# Mutating an antibody Fv against a DUF4240 domain-containing protein

The target was a DUF4240 domain-containing protein from Streptomycetaceae.

Target sequence (residues named without a prefix): MAGTPVIPPEGSTGTEDVPGWFWEVLDTTRPSLSALESWLEAQPRDRLEAYAAAYLEAAESLIDFSEGVTVDGAVWSEDSTEDLCMWVVGQGRAFWRSTIEGTWTPADAAQAYLGRPAPLVRDVTQWDGRVRRPEHTGYASPGTLVHGVYRTRFGQDLYERLTAG

Starting Fv (heavy chain H: and light chain L:, each numbered sequentially): VH: QVQLVQSGAEVKKPGASVKVSCKASGYTISFPAINWMRQAPGQGLEWMGWIYLLLESIKYADKFQGRVTFTLDTSISTAYMELSRLRSDDTAVYYCARAQFAKKYFDYWGQGTLVTVSS VL: DVVMTQSPLSLPVTLGQPASISCRSSQSLVTKYGVNKLHWYLQKPGQSPQLLIYKASNRYSGVPDRFSGSGSGTDFTLKISRVEAEDVGVYYCMQSFEIPYTFGQGTKLEIK

Predicted structure:
Amino acid sequence: MAGTPVIPPEGSTGTEDVPGWFWEVLDTTRPSLSALESWLEAQPRDRLEAYAAAYLEAAESLIDFSEGVTVDGAVWSEDSTEDLCMWVVGQGRAFWRSTIEGTWTPADAAQAYLGRPAPLVRDVTQWDGRVRRPEHTGYASPGTLVHGVYRTRFGQDLYERLTAG
Amino acid sequence: QVQLVQSGAEVKKPGASVKVSCKASGYTISFPAINWMRQAPGQGLEWMGWIYLLLESIKYADKFQGRVTFTLDTSISTAYMELSRLRSDDTAVYYCARAQFAKKYFDYWGQGTLVTVSS
Amino acid sequence: DVVMTQSPLSLPVTLGQPASISCRSSQSLVTKYGVNKLHWYLQKPGQSPQLLIYKASNRYSGVPDRFSGSGSGTDFTLKISRVEAEDVGVYYCMQSFEIPYTFGQGTKLEIK
């Protein structure tokens, strides 16, 4: 799969670009986690590192919209929204862009993430949660799967290598 | 508001172990990357490592490898640091701190736990 | 290990005057994406550290705009345009470019 460079749209609040090939991988594999697993297993080490970096960069760009959201009477802090941000990225480029642009609030997105009625949040899909390798069952999401694949293939902690950057 | 609340001060003998807790509030789904630092009296800060359960990532600074263990109990939103075979130069204030995603900078810190190791 | 060297180690300042703190690293802290993995913290007397500046120049939420960070590569500066009484404490730079993460020695800012 050859990635076509795609410039993030105007209005991006991130300090880094998220490459178009990354979004193409998510858009073509979603909602099949086993399809993403197969793609990741076929990639060289550097591509896995780039995927993980791109995923986290896209998730980090969402932090600014997430302030003080309350779910079920509990305040989801900025650090509690990590899972929400990771989930939004996994919905693909268009969903991620709509979220950054403020099409819906963090609280609306949180309701959709929890599988609840969220009429302002559109085009939600669910990843199927099915990985083929037993070693990857603890990484059954599009944002974490690469870490499981990396550990299985290389015996190393991808998170550590991302900080070496 | 998110808070990191640490357990109280401890006095230990050389050769003992200490287990410091760091309870986070407001978490309902997952737990962020928790880093541990220490600060000897009148000294600067020293990084000890991290635990990030979401990515099954644990790292110990080489200096502490073999003596420190990080654990997490998600049912009570509490991270733990256990340091064994204590020496007098382990006397320090121990801090937990959060780092979101791969940011690796610490925006919320616990209040600190003084551990005194004396014979 | 990356050695972080702060200057000065002691910084007496008159209220309302500017202050400048230098941080130098033993190797470049800029990633291949142009991001400087250098951060600044303030530890007020009797308190835990608090984040001031991340990625060399970004002010953390709630930090007054009199604080600014600059620099790239190996040389970084924290500036306070007008020092206030609440700014008293020890300032640390920290690198997160490679493990182990390391802090500077600290710069103690005091009011004359």

Every structure and every effect on binding described here was predicted by computer, not measured.

## CDR-H2 at Y159 and R151

The H:W50P variant looked like a far worse predicted binder than the starting design, which served as the first reference. The tryptophan had rested against Y159 and E160, and with proline there the complex could not be modelled reliably. Proline removes a broad aromatic surface and restricts the backbone, so either lost packing or a distorted CDR-H2 could have been responsible.

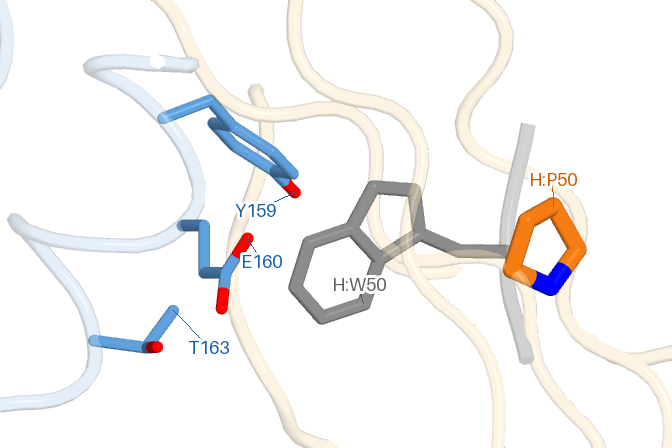
H:W50P laid onto the reference pose, with the old side chain in gray, the new one in orange and target residues Y159, E160 and T163 in blue. Here and below, any dashes link polar atoms that lie close in one sampled model; a bond that most other predictions lack is treated as absent in the text.

H:E56R gave a much worse binder in the prediction. The glutamate had lain against Y139 and hydrogen-bonded to it, while its backbone bonded to R151. No dependable pose emerged for the arginine, perhaps because a long, positive side chain sat poorly so near R151.

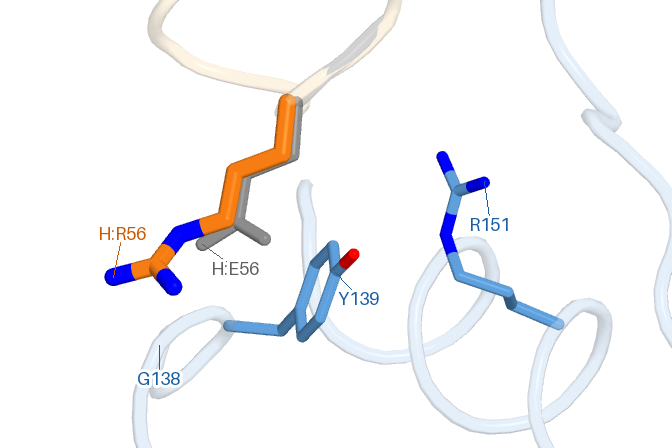
H:E56R overlaid on the reference pose beside G138, Y139 and R151.

## CDR-H3 and the neighboring loops

For H:I29V + H:F101I + L:F97T, the predicted binding outlook was negative. In CDR-H3, H:F101 had nestled among L56, A59, E60, I63, E82 and M86. Isoleucine packed only against E82, though its backbone bonded to E82 and Y159. H:V29 lost the CDR-H1 contacts with D83 and Y113, L:T97 was as peripheral as its predecessor, and the pose shifted. I suspect the missing ring, but the mutations were not separated.

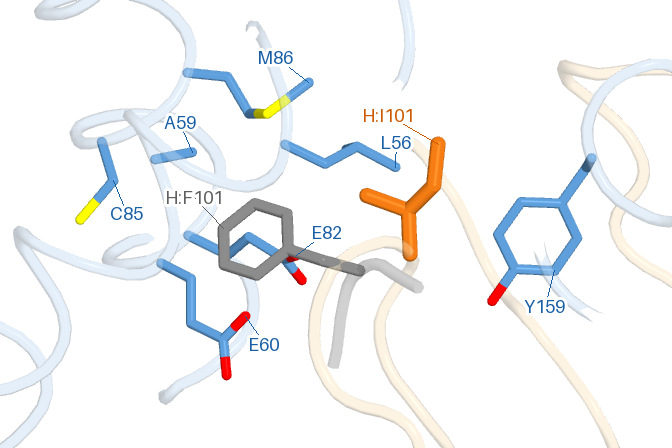
H:F101I among L56, A59, E60, E82, M86 and Y159.

The H:K103I variant was predicted to bind far worse than the reference. The lysine had leaned on E60, and its replacement left no trustworthy pose. A branched hydrocarbon was presumably a poor substitute for a flexible, positive side chain next to that carboxylate.

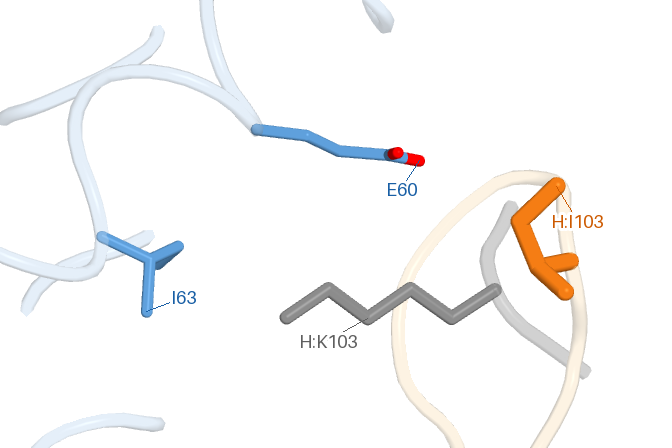
H:K103I placed on the reference pose near E60 and I63.

H:Q100R brought essentially no change in predicted binding. The glutamine had packed against E82, whereas arginine also reached I63 and E78 and formed salt bridges with both glutamates. Elsewhere, H:T28 gained a hydrogen bond to S80 and L:K37 met T163. The cost of stripping water from the charges may have cancelled these gains, and the mutation was not kept.

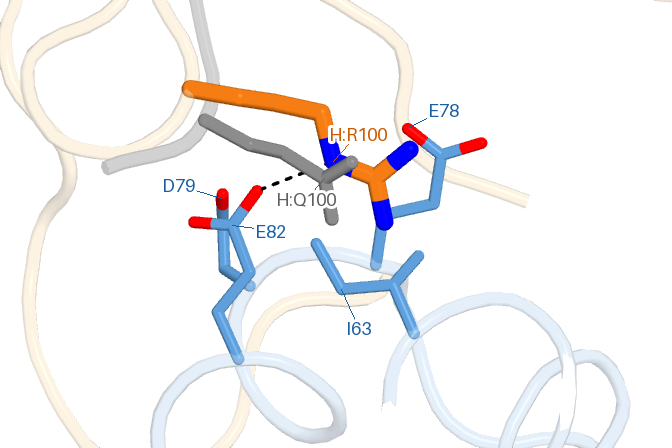
H:Q100R with I63, E78, D79 and E82.

The computed outlook for H:K103R + L:T31N + L:K37R was positive, and this variant became the reference. H:R103 turned the lysine's simple contact with E60 into a salt bridge, a pairing that suits the flat guanidinium group. In CDR-L1, L:R37 settled against T163, where lysine had made no lasting contact, while L:N31 only grazed G165, against which threonine had packed. H:Y108 also met E78 and L:K32 paired with E49, although H:I29 left D83. The E60 bridge was a plausible contributor, but the improvement belonged to the set.

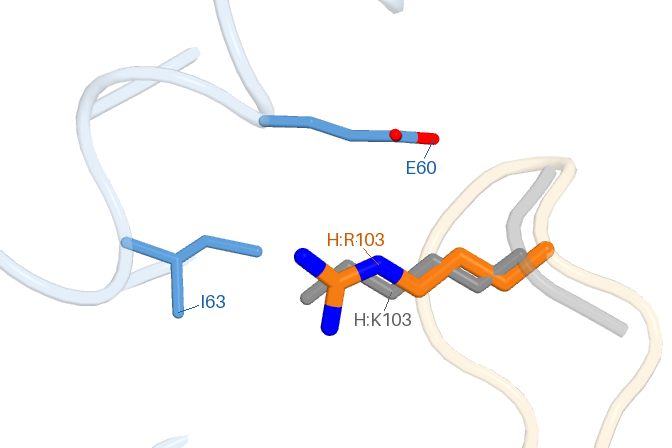
H:K103R beside E60 and I63.

## The rim at D79, T163 and Y139

The H:P32A + L:R37K + L:Y101F variant looked far weaker than the new reference in the prediction. Alanine gave up the proline's packing on D79, and the restored L:K37 only brushed L162 and T163. In CDR-L3, phenylalanine still touched T163 but lacked the hydroxyl for the tyrosine's hydrogen bond. The pose moved, and H:Y27 lost its hold on W76, S77 and S80, so these small changes together reached well beyond their own sites.

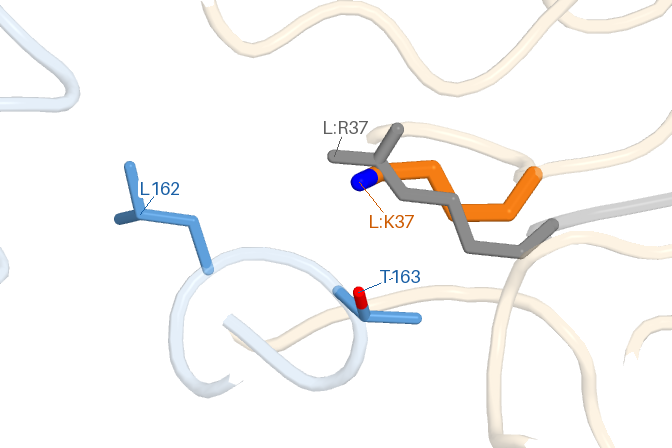
L:R37K next to L162 and T163.

H:E56Q gave a better predicted binder and was carried forward into the reference. Glutamine kept the packing on Y139 and the backbone bond to R151, and added a hydrogen bond to the backbone of G138, while H:K59 lost its contact with D157. An amide can donate a hydrogen bond to a backbone carbonyl, which a carboxylate cannot. Glutamine probably offered that donor without the bulk and charge of the arginine tried earlier.

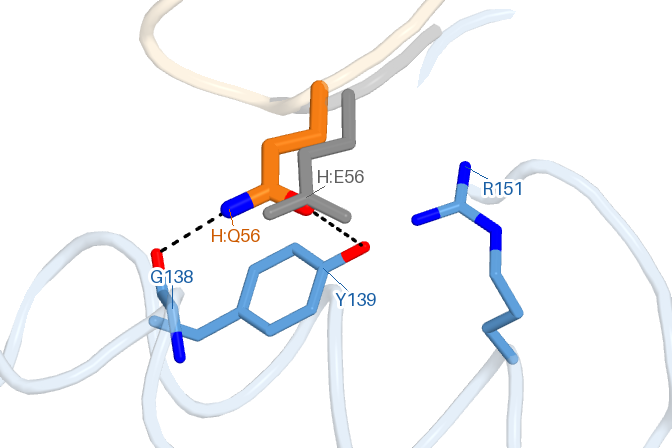
H:E56Q with G138, Y139 and R151.

## The CDR-H3 tip between E60, E82 and Y159

For H:A102V, the predicted outlook was strongly negative. Alanine had sat just within reach of L56, E60, Y159 and L162. Valine packed against T163, but the hydrogen bonds from the H:F101 backbone to E82 and from H:K104 to the Y159 backbone disappeared, as did the L:K32 bridge to E49. New light-chain bonds to G165 did not compensate. The branched side chain seemed to have nudged the loop out of its seat.

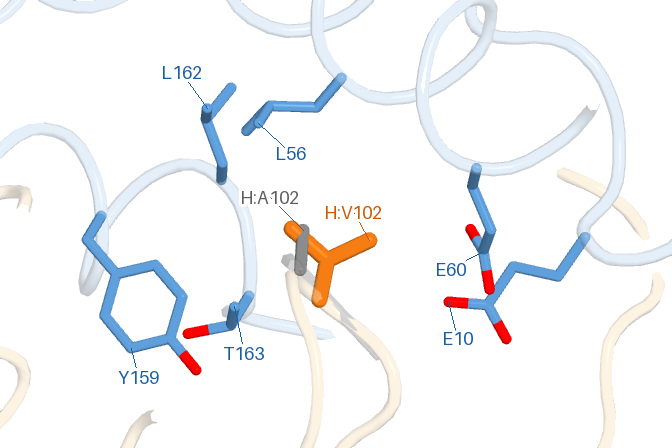
H:A102V with L56, E60, Y159, L162 and T163.

The H:P32K + H:F101L + H:K104R variant was modelled as a far worse binder than the reference. H:K32 stayed on D79 and added salt bridges to E82 and D83, while H:R104 kept the Y159 contacts and hydrogen-bonded to T163. H:L101, however, touched only L56 and Y159, giving up most of the ring's packing and the backbone bonds. The pose shifted, pulling H:V2 off S77 and E78 and H:Y27 off W76. Extra charge pairs apparently could not make up for the poorer fit.

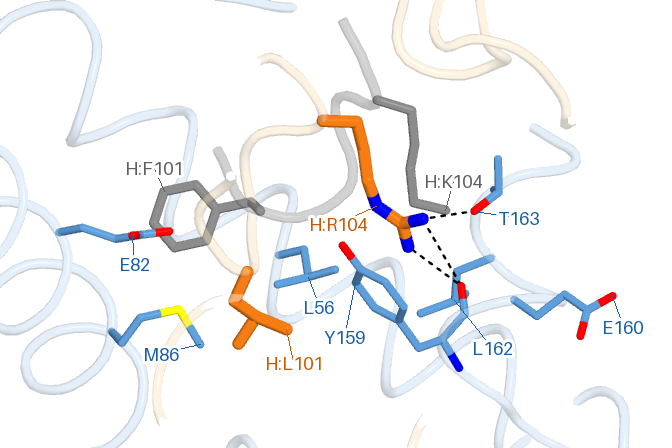
H:F101L and H:K104R with L56, E82, M86, Y159 and T163.

H:Y52R + H:A99G + H:F101L produced a much poorer predicted binder, with no reliable pose. H:Y52 had hydrogen-bonded to E82 and packed on Y159, both also partners of H:F101, whereas H:A99 had merely skimmed E82. Removing both aromatic rings may have undone the link between those target residues, and glycine may have loosened the loop, but the causes could not be disentangled.

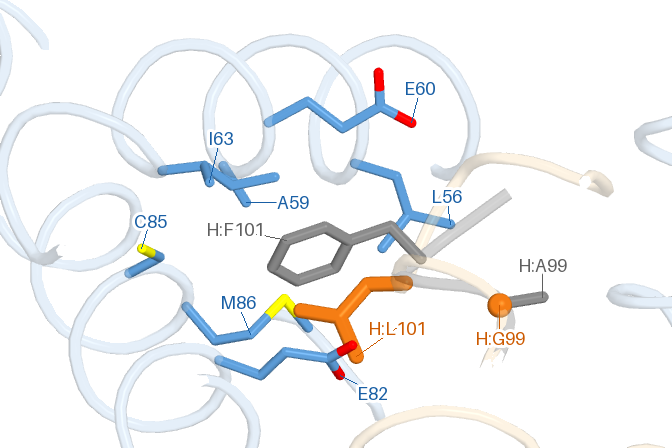
H:F101L and H:A99G laid onto the reference pose near L56, E60, I63, E82 and M86.

With H:F101N alone, the computed outlook was again sharply negative. No convincing complex formed once the ring had left its pocket. Asparagine is small and polar, an unlikely partner for L56, A59, I63 and M86. This variant isolated the position and made it more plausible that isoleucine and leucine had also fallen short of filling the site.

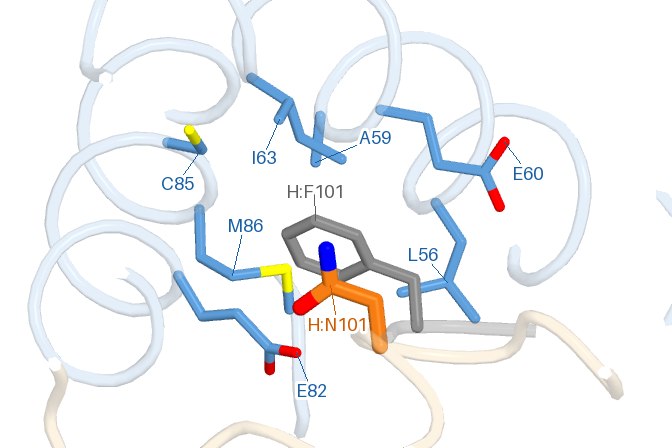
H:F101N superimposed on the reference pose among L56, A59, I63 and M86.

## The flanking loops from A53 to W76

The L:Y33G variant looked neither better nor worse than the reference in predicted binding, and was not retained. The CDR-L1 tyrosine had scarcely reached A53, and glycine made no persistent contact. The L:K32 bridge to E49 vanished, while backbone bonds appeared from H:Y27 to V75 and from H:A102 to E60. This ring seemed to contribute little.

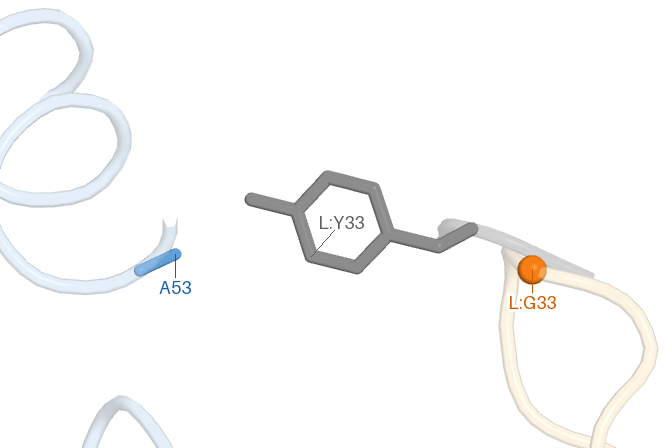
L:Y33G near A53.

H:L54G gave a far worse predicted binder. The CDR-H2 leucine had lain against M86 and T144, and the glycine variant could not be placed with confidence. Since H:F101 also touched M86, the mutation may have opened a shared hydrophobic patch, besides making the loop more flexible.

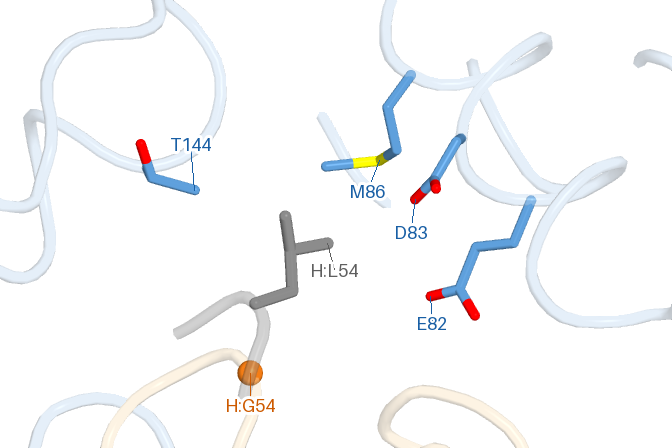
H:L54G on the reference pose with E82, D83, M86 and T144.

The modelled outlook for H:P32Y was strongly negative. Tyrosine packed on D79 as proline had, but the Fv shifted. H:V2 left S77 and E78 and H:Y27 left W76, while H:L55 gained contacts with T144 and R151, and H:R103 with F65. Every variant replacing this proline had moved the pose, suggesting that its compact, rigid ring set the shape of CDR-H1, although only tyrosine was tested alone.

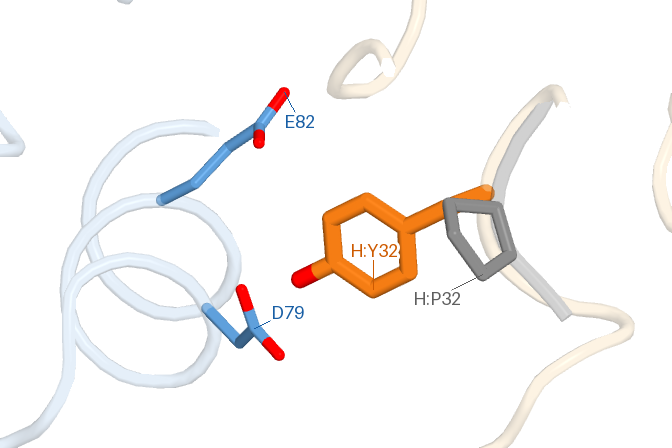
H:P32Y beside D79 and E82, with the earlier binder laid onto the new pose.

The H:Y27L + L:R37D + L:Y101R variant was predicted to bind about as well as the reference, which stayed in place. Leucine kept a backbone bond to S77 but lost the tyrosine's contacts with W76 and S80. L:R37 and L:Y101 had only grazed the target in this reference; aspartate made no steady contact, whereas L:R101 bonded to the T163 backbone. Gains at H:T28, H:A102 and L:F97 may have balanced the loss of H:I29 contacts and of the H:R98 bridge to D79.

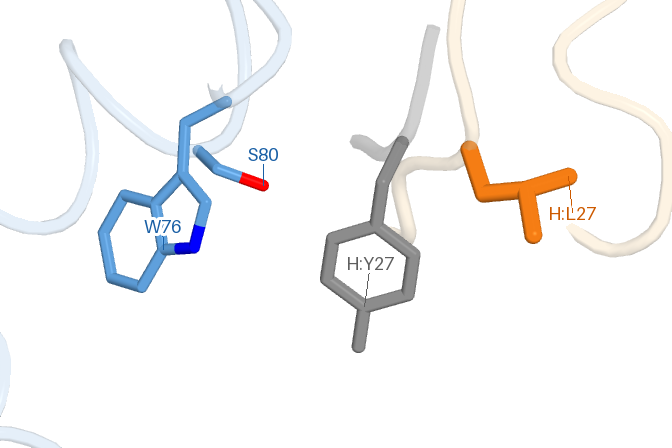
H:Y27L with W76 and S80.

## The interface as a whole

The best design carried H:E56Q + H:K103R + L:T31N + L:K37R. It had a confidently modelled interface and was predicted to bind far better than the starting Fv.

Final sequence: VH: QVQLVQSGAEVKKPGASVKVSCKASGYTISFPAINWMRQAPGQGLEWMGWIYLLLQSIKYADKFQGRVTFTLDTSISTAYMELSRLRSDDTAVYYCARAQFARKYFDYWGQGTLVTVSS VL: DVVMTQSPLSLPVTLGQPASISCRSSQSLVNKYGVNRLHWYLQKPGQSPQLLIYKASNRYSGVPDRFSGSGSGTDFTLKISRVEAEDVGVYYCMQSFEIPYTFGQGTKLEIK

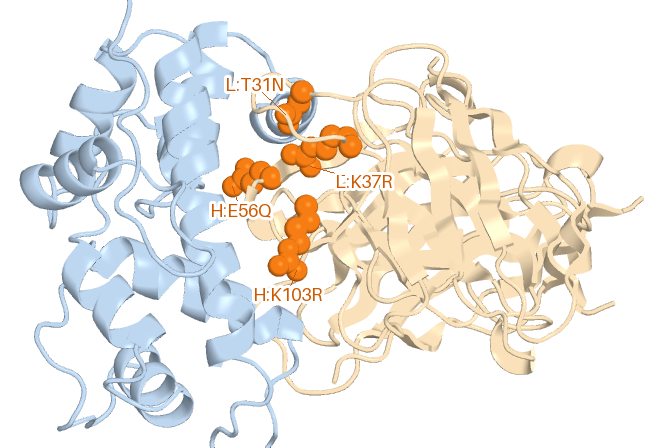
The final complex, with the target in pale blue, the binder in pale orange and the side chains that differ from the start as orange spheres.

The predictions favored an aromatic and hydrophobic core supplied by the heavy chain: phenylalanine at H:101 against L56, A59, I63 and M86, leucine at H:54 against M86 and T144, and H:W50 and H:Y52 on Y159. They also preferred a small alanine at H:102 and proline at H:32, probably to keep the loops seated.

Around that core, they favored well-placed polar groups, notably a neutral amide at H:56 near G138 and R151 and a positive side chain at H:103 facing E60. H:R98 paired with E78 and D79, and H:K59 with E160, though neither was mutated. The light chain lay at the margin and appeared more tolerant of change.

The changes to avoid, by these predictions, were stripping the core side chains, adding bulk at H:32 or H:102, and placing arginine at H:56 or isoleucine at H:103. Even on this acidic surface, extra salt bridges did not guarantee better predicted binding, and both improvements left the core packing intact.